The target, a TonB-dependent receptor sequence from Lutibacter sp.: MKTFQLALLLFSSTLVHSQSYNIGSLLAGMHKNGEIKGVVFDNETNNQPLLFANVAVKNSSFTTTTNSDGSFLLKIKPGIYTLVFSFIGYKTIEVQNVKVIASETTEHNQTLLALNLESNISSVN

The starting minibinder, 64 residues long: SREEALKEHRRKTRRALREGGFPPRVTRLLGGLSDEDLDEYYDYHQADLNEEFAKKIARRRAAA

Here is the predicted structure of the unmutated complex.
């Protein structure tokens, strides 16, 4: 009696899970975000990681900042995007044609160059 | 809210300045800024105008 009831419970549970997983997995895969990840480096400091740099998607509110190791991660719908890398004291860089594929990770590392803040000082005597 | 975002931005920025988490260039630009200046920096940062804010601060210091 005990063994037969236990087998029925296990069988029923497995069957329901199998049906649910097949349908849910198919539908979820069609709408999953992809990811863009990478590391931002500082050219001025021999390509050390650049903390707090901004990574944004052009013409969008999607944005993130780099972590202490210079890394960033954006989770966004599949598509083709322009990334904007910016940080105070550095030249802003736009990277076009970054492709995001559902459930896949696109890697893009970026080096930023120091902004020239010494305007044309040679014009002053 | 905006108020909470500004407070968090000031707090994170000043912490990074204290702990040496920024490159020397960033430390020079942000060091000594008032809370009002950091709030303005937040607005420039959100608009992707970091170059313009850096130039503004550099010009202000050159004129001092």
């Amino acid at each position: 009696m005990k063994t037969f009831q236990l087998a029925l419970l296990l069988f029923s549970s497995t069957l329901v899970h199998s049906q649910s997983y097949n349908i849910g997995s198919l539908l979820a895969g069609m709408h999953k975000n992809g990811e863009i990840k990478g590391v931002v480096f500082d050219n001025e400091t021999n390509n050390q990681p650049l903390l707090f740099a901004n990574v944004a998607v052009k013409n969008s509110s999607f944005t993130t900042t780099t972590n202490s190791d210079g890394s960033f991660l954006l989770k966004i719908k599949p598509g083709i995007y322009t990334l904007v890398f910016s940080f105070i004291g550095y030249k802003t860089i736009e990277v076009q044609n970054v492709k995001v594929i559902a459930s896949e990770t696109t890697e893009h590392n970026q080096t930023l160059l120091a902004l020239n803040l010494e305007s044309n000082i040679s014009s002053v005597n | 809210s905006r108020e909470e975002a500004l407070k968090e931005h000031r707090r994170k920025t000043r912490r990074a300045l204290r702990e040496g988490g920024f490159p020397p260039r960033v430390t020079r630009l942000l060091g000594g800024l008032s809370d009002e200046d950091l709030d303005e920096y937040y607005d420039y940062h959100q608009a992707d105008l970091n170059e313009e804010f850096a130039k503004k601060i550099a010009r202000r210091r050159a004129a001092a």

The site centres on target Phe87 and Ile88, which binder Phe22, Val26, Leu29, Leu30, Tyr41 and Phe53 surround. Target Phe52 and Leu115 offer further hydrophobic surface, and target Glu44 forms a salt bridge with binder Arg25. All structures and effects on binding here are computed, not measured. Each trial makes replacements in the template, the best binder so far.

## Trial 1

Does the binder bind better with p.Val26Leu/p.Leu29Phe/p.Ala58Lys? No, it is predicted to bind far worse. In helix 2, Val26 and Leu29 both rest on target Ile88, while Ala58 in helix 4 grazes target Leu117. Larger side chains may crowd this surface, but the variant has no reliable pose to confirm it.

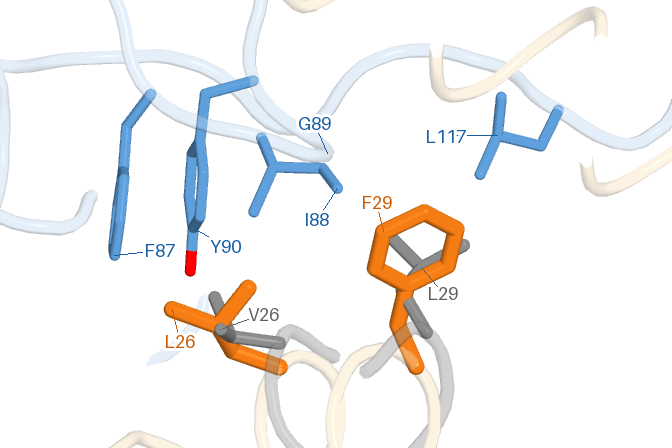
p.Val26Leu/p.Leu29Phe overlaid on the template's pose, with old side chains gray, new ones orange and target residues, including Phe87, Ile88 and Leu117, blue. Here and below, any dashes link polar atoms that lie close in one sampled model; only those that persist from model to model count as bonds in the text.

## Trial 2

Does p.Leu30Phe/p.Tyr41Ala/p.Ala54Arg make a better binder? No, a far worse one, by prediction. All three positions border target Ile88. Removing the Tyr41 ring while enlarging the other two plausibly spoils the fit around it, though the complex cannot be modelled with confidence.

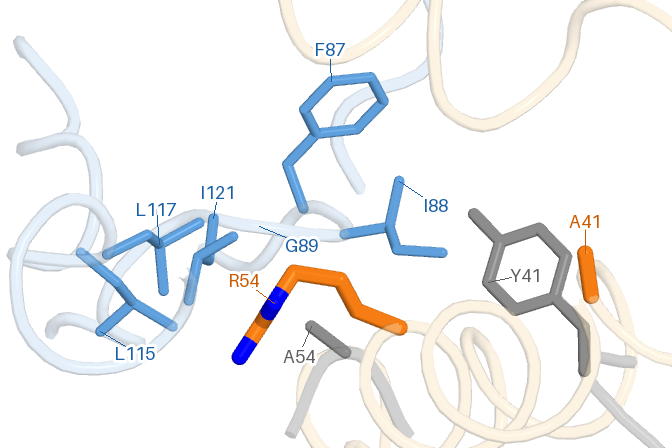
p.Tyr41Ala/p.Ala54Arg with target Ile88, Leu115 and Leu117.

## Trial 3

Is complex formation favoured or disfavoured by p.Arg25Met/p.Tyr41Phe/p.Glu51Met? Strongly disfavoured, in the model. Methionine can reproduce neither Arg25's salt bridge nor Glu51's hydrogen bond to the target Thr92 backbone. These are plausible costs, but Tyr41 also loses its hydroxyl, and no dependable pose emerges.

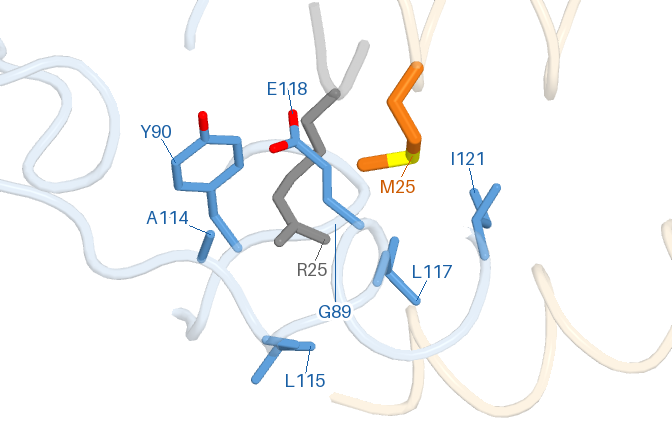
p.Arg25Met with target Tyr90, Ala114 and Leu115.

## Trial 4

Is p.Pro23Tyr/p.Glu51Tyr an upgrade or a downgrade? A large predicted downgrade. Pro23 lies against target Leu50 and probably stiffens its own loop, while Glu51 meets target Lys91, Thr92 and Leu115. Either site may be unsuited to a bulky ring; the variant's placement is too uncertain to tell.

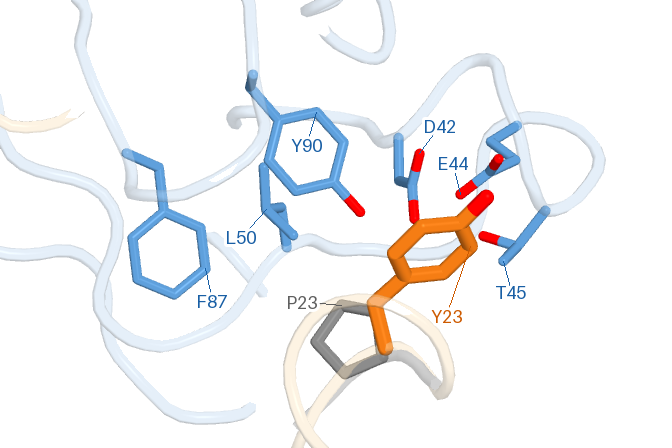
p.Pro23Tyr overlaid on the template's pose, with target Leu50, Phe87 and Tyr90.

## Trial 5

Does the binder bind better with p.Asp48Gly/p.Lys55Tyr? Yes, predicted binding improves. In helix 4, Lys55 touches target Leu115, whereas Tyr55 also covers target Leu117, a hydrophobic patch suited to a ring. Gly48 gives up a faint contact with target Ser86 and may relax the binder's loop. Either could help, and both enter the template.

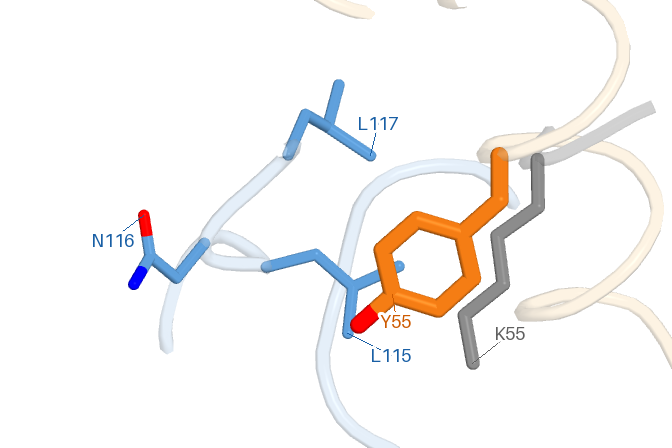
p.Lys55Tyr with target Leu115 and Leu117.

## Trial 6

Does p.Asn50Arg/p.Glu51Asp/p.Ala62Glu improve the binder? No, the prediction is worse. All three new helix 4 residues form hydrogen bonds: Arg50 to target Ser86, Asp51 to target Thr92 and Glu62 to target Ser119. However, the shorter Asp51 loses target Lys91 and the Thr92 backbone. That loss, or the cost of taking charges out of water, may outweigh the new bonds.

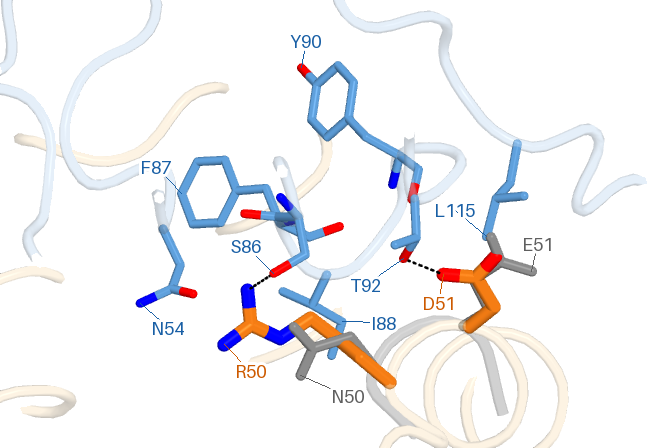
p.Asn50Arg/p.Glu51Asp with target Ser86, Thr92 and Leu115.

## Trial 7

Does p.Phe22Val/p.Asn50Thr favour or disfavour the complex? The model favours it. Asn50 only skims the target in the template, but Thr50 settles against target Phe87 and Ile88, perhaps helped by its methyl group. Loop residue Val22 keeps target Phe52 and loses Phe87. Elsewhere, Pro23 gains target Tyr90 and Arg25 bonds to the target Gly89 backbone. Both replacements carry forward.

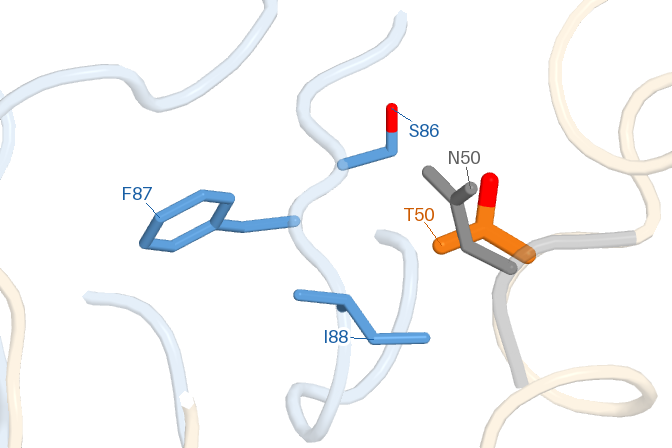
p.Asn50Thr with target Ser86, Phe87 and Ile88.

## Trial 8

Is p.Arg28Ala/p.Tyr55Phe an upgrade or a downgrade? Neither; predicted binding is about the same. Position 28 in helix 2 has no lasting target contact either way. Phe55 covers target Leu115 and Leu117 as tyrosine does, suggesting that the hydroxyl adds little. The template stays.

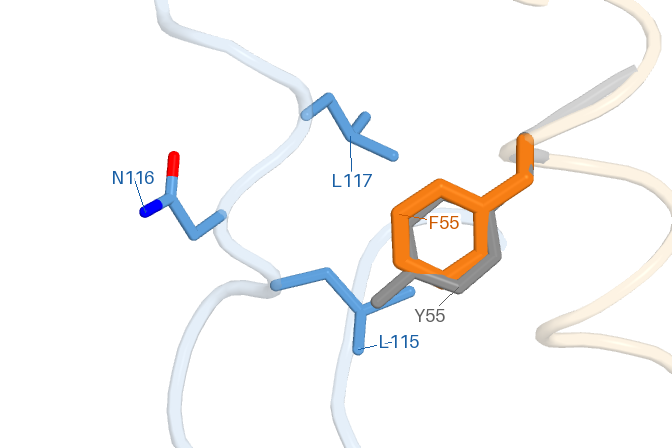
p.Tyr55Phe with target Leu115 and Leu117.

## Trial 9

Is binding better with p.Gly20Leu/p.Ala54Val? No, it is computed to be far worse. Gly20 brushes target Leu51 from a loop, and Ala54 sits against target Ile88. Leucine may strain the loop, or branched valine may lack room, but there is no trustworthy pose to check.

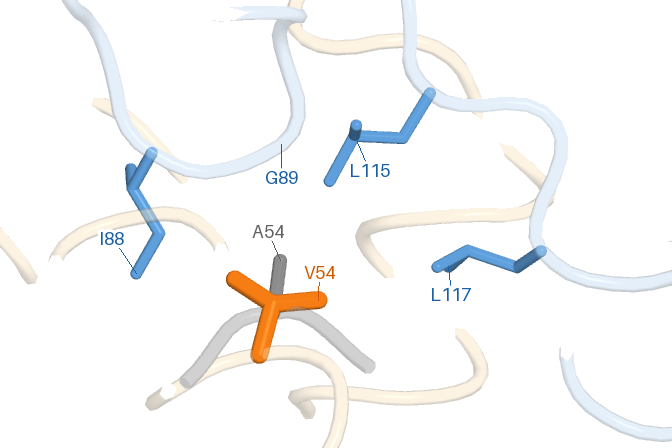
p.Ala54Val with target Ile88, Gly89 and Leu117.

## Trial 10

Does p.Tyr41Met/p.Ala58Leu make a better binder? No, the model ranks it far lower. Met41 still meets target Ile88, but its helix 3 neighbour His45 loses target Asn54. Leu58 keeps target Leu117 and loses Ile121. These modest changes do not fully explain so large a drop.

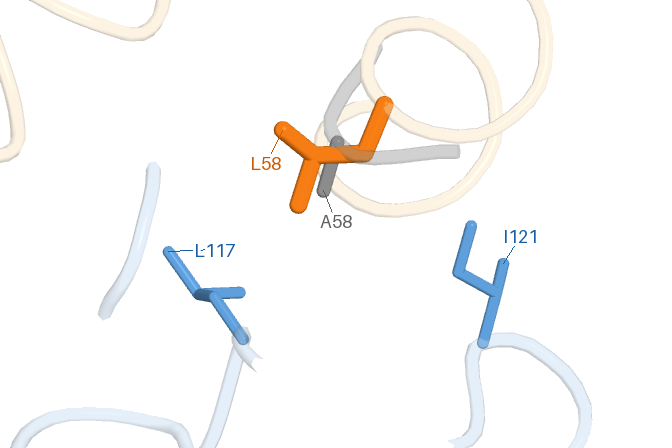
p.Ala58Leu with target Leu117 and Ile121.

## Trial 11

Is complex formation favoured or disfavoured by p.Val26Tyr/p.Ala62Ser? Heavily disfavoured, by prediction. Val26 fits against target Phe87 and Ile88, whereas Tyr26 lies along target Leu115, Leu117 and Glu118. The binder shifts, with Pro23 losing target Leu50 and Arg25 losing target Gly89. Since Ser62 merely grazes target Ile121, the oversized ring is the likelier cause.

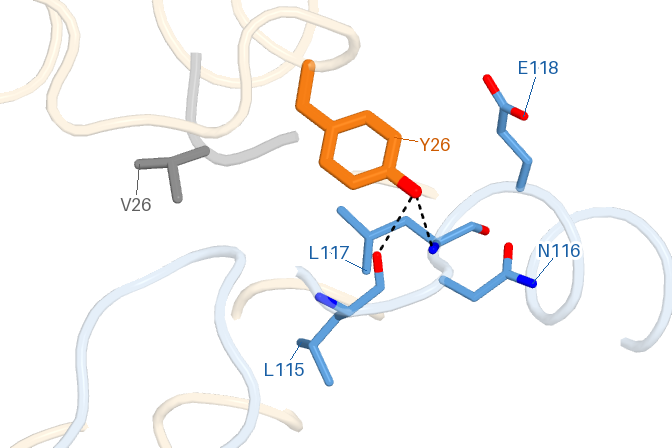
p.Val26Tyr with target Leu115, Leu117 and Glu118, the old binder overlaid on the new pose.

## Trial 12

Is p.Gly21Arg/p.Val22Phe/p.Tyr55Arg an upgrade or a downgrade? A predicted upgrade. Where Gly21 scarcely reaches target Leu51, Arg21 rests on it, bonds to the target Ser68 backbone and uses its own backbone to bond to target Gln48. The restored Phe22 spans target Leu51, Phe52 and Phe87. His45 and Thr50 gain hydrogen bonds to the target backbone at Phe52 and Phe87, respectively.

These gains may outweigh the losses, which include position 55's contact with target Leu117 and Ala16's with target Phe52. All three replacements join the template.

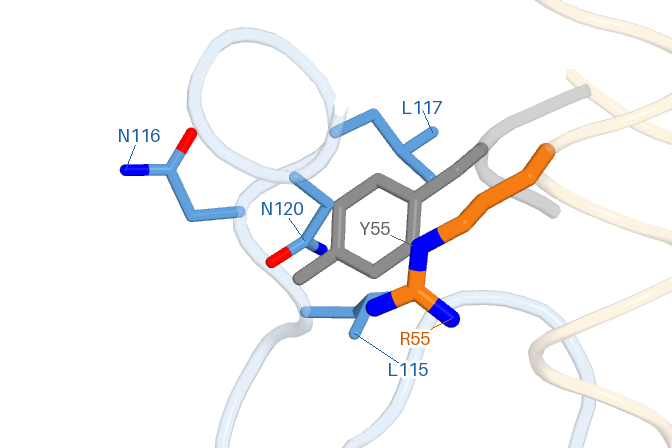
p.Tyr55Arg with target Leu115, Leu117 and Asn120.

## Trial 13

Does the binder bind better with p.Arg21Leu/p.His45Met? No, modelled binding is worse. Leu21 finds target Phe52 but lacks Arg21's hydrogen bonds. Met45 holds no steady contact, whereas His45 engages target Phe52, Asn54 and Thr65. This part of the site seems to reward polar partners.

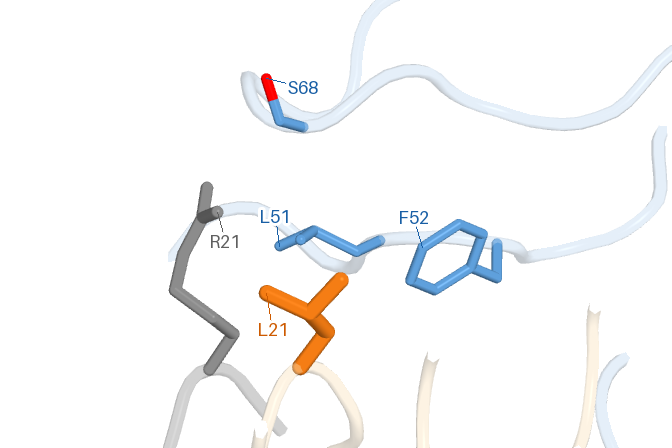
p.Arg21Leu with target Leu51, Phe52 and Ser68.

## Trial 14

Does p.Arg25Leu/p.Tyr41Leu/p.Gly48Tyr improve the binder? No, it is predicted to be far worse. Leu25 retains only target Gly89, giving up the salt bridge and the bond to the target Leu115 backbone. Leu41 hardly reaches target Ile88. Tyr48 picks up target Val84, apparently without offsetting these losses.

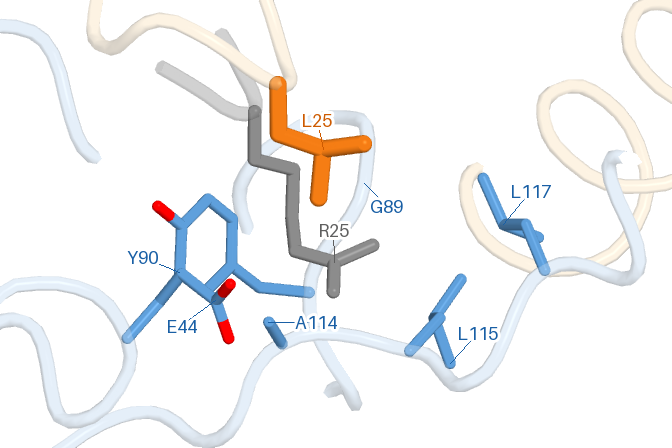
p.Arg25Leu with target Glu44, Gly89 and Leu115.

## Trial 15

Does p.Ala54Glu/p.Arg55Ala favour or disfavour the complex? The prediction strongly disfavours it. Ala54 touches the target only lightly. Glu54 bonds to the target Gly89 backbone but presses a charged side chain against target Ile88 and Leu117, probably at a cost. Ala55 also loses target Leu115, so either replacement may be responsible.

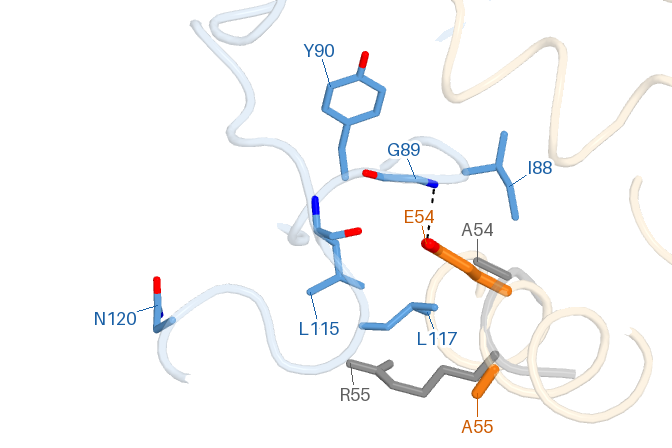
p.Ala54Glu/p.Arg55Ala with target Ile88, Gly89, Leu115 and Leu117.

## Trial 16

Is p.Val26Met/p.Gly48Tyr/p.Thr50Val an upgrade or a downgrade? A steep computed downgrade. Valine resembles Thr50 in shape but lacks a hydroxyl to bond with the target Phe87 backbone. Met26 may crowd that same target residue, and Tyr48 may restrict the binder's loop. Without a reliable pose, these remain guesses.

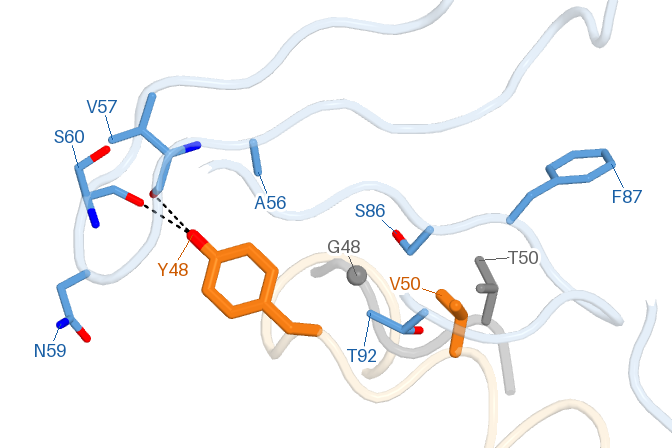
p.Gly48Tyr/p.Thr50Val with target Ser86, Phe87 and Thr92.

## What the target wants

The best design is the template from trial 12: SREEALKEHRRKTRRALREGRFPPRVTRLLGGLSDEDLDEYYDYHQAGLTEEFARKIARRRAAA

It differs from the start by p.Gly21Arg/p.Asp48Gly/p.Asn50Thr/p.Lys55Arg and is predicted to bind far better, with a confidently modelled interface.

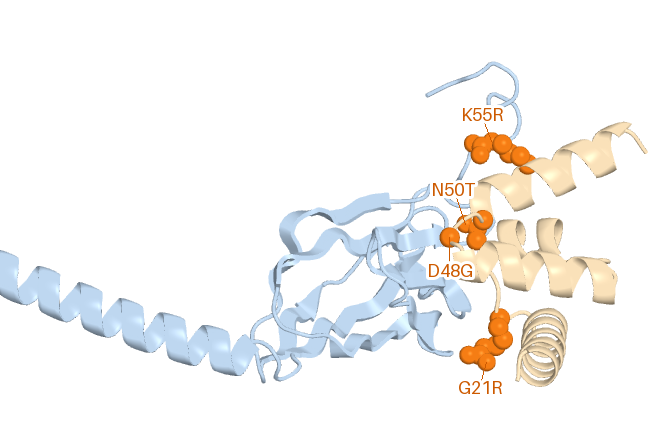
The final complex, with the target pale blue, the binder pale orange and side chains that differ from the start as orange spheres.

The predictions favour a close hydrophobic fit around target Phe87 and Ile88, supplied by binder Phe22, Val26, Leu29, Leu30, Tyr41 and Phe53, with Pro23 on target Leu50. Around this core they favour Arg25 paired with target Glu44, and polar residues that reach the target backbone: Arg21, His45, Thr50 and Glu51. Position 55 accepts an aromatic ring or arginine against target Leu115, and glycine suits position 48.

The predictions argue against enlarging Val26, Ala54 or Ala58, and against replacing Arg25, Tyr41 or Glu51. Every variant that does so ranks lower, although each carries other replacements too, so the case against any single change remains an inference.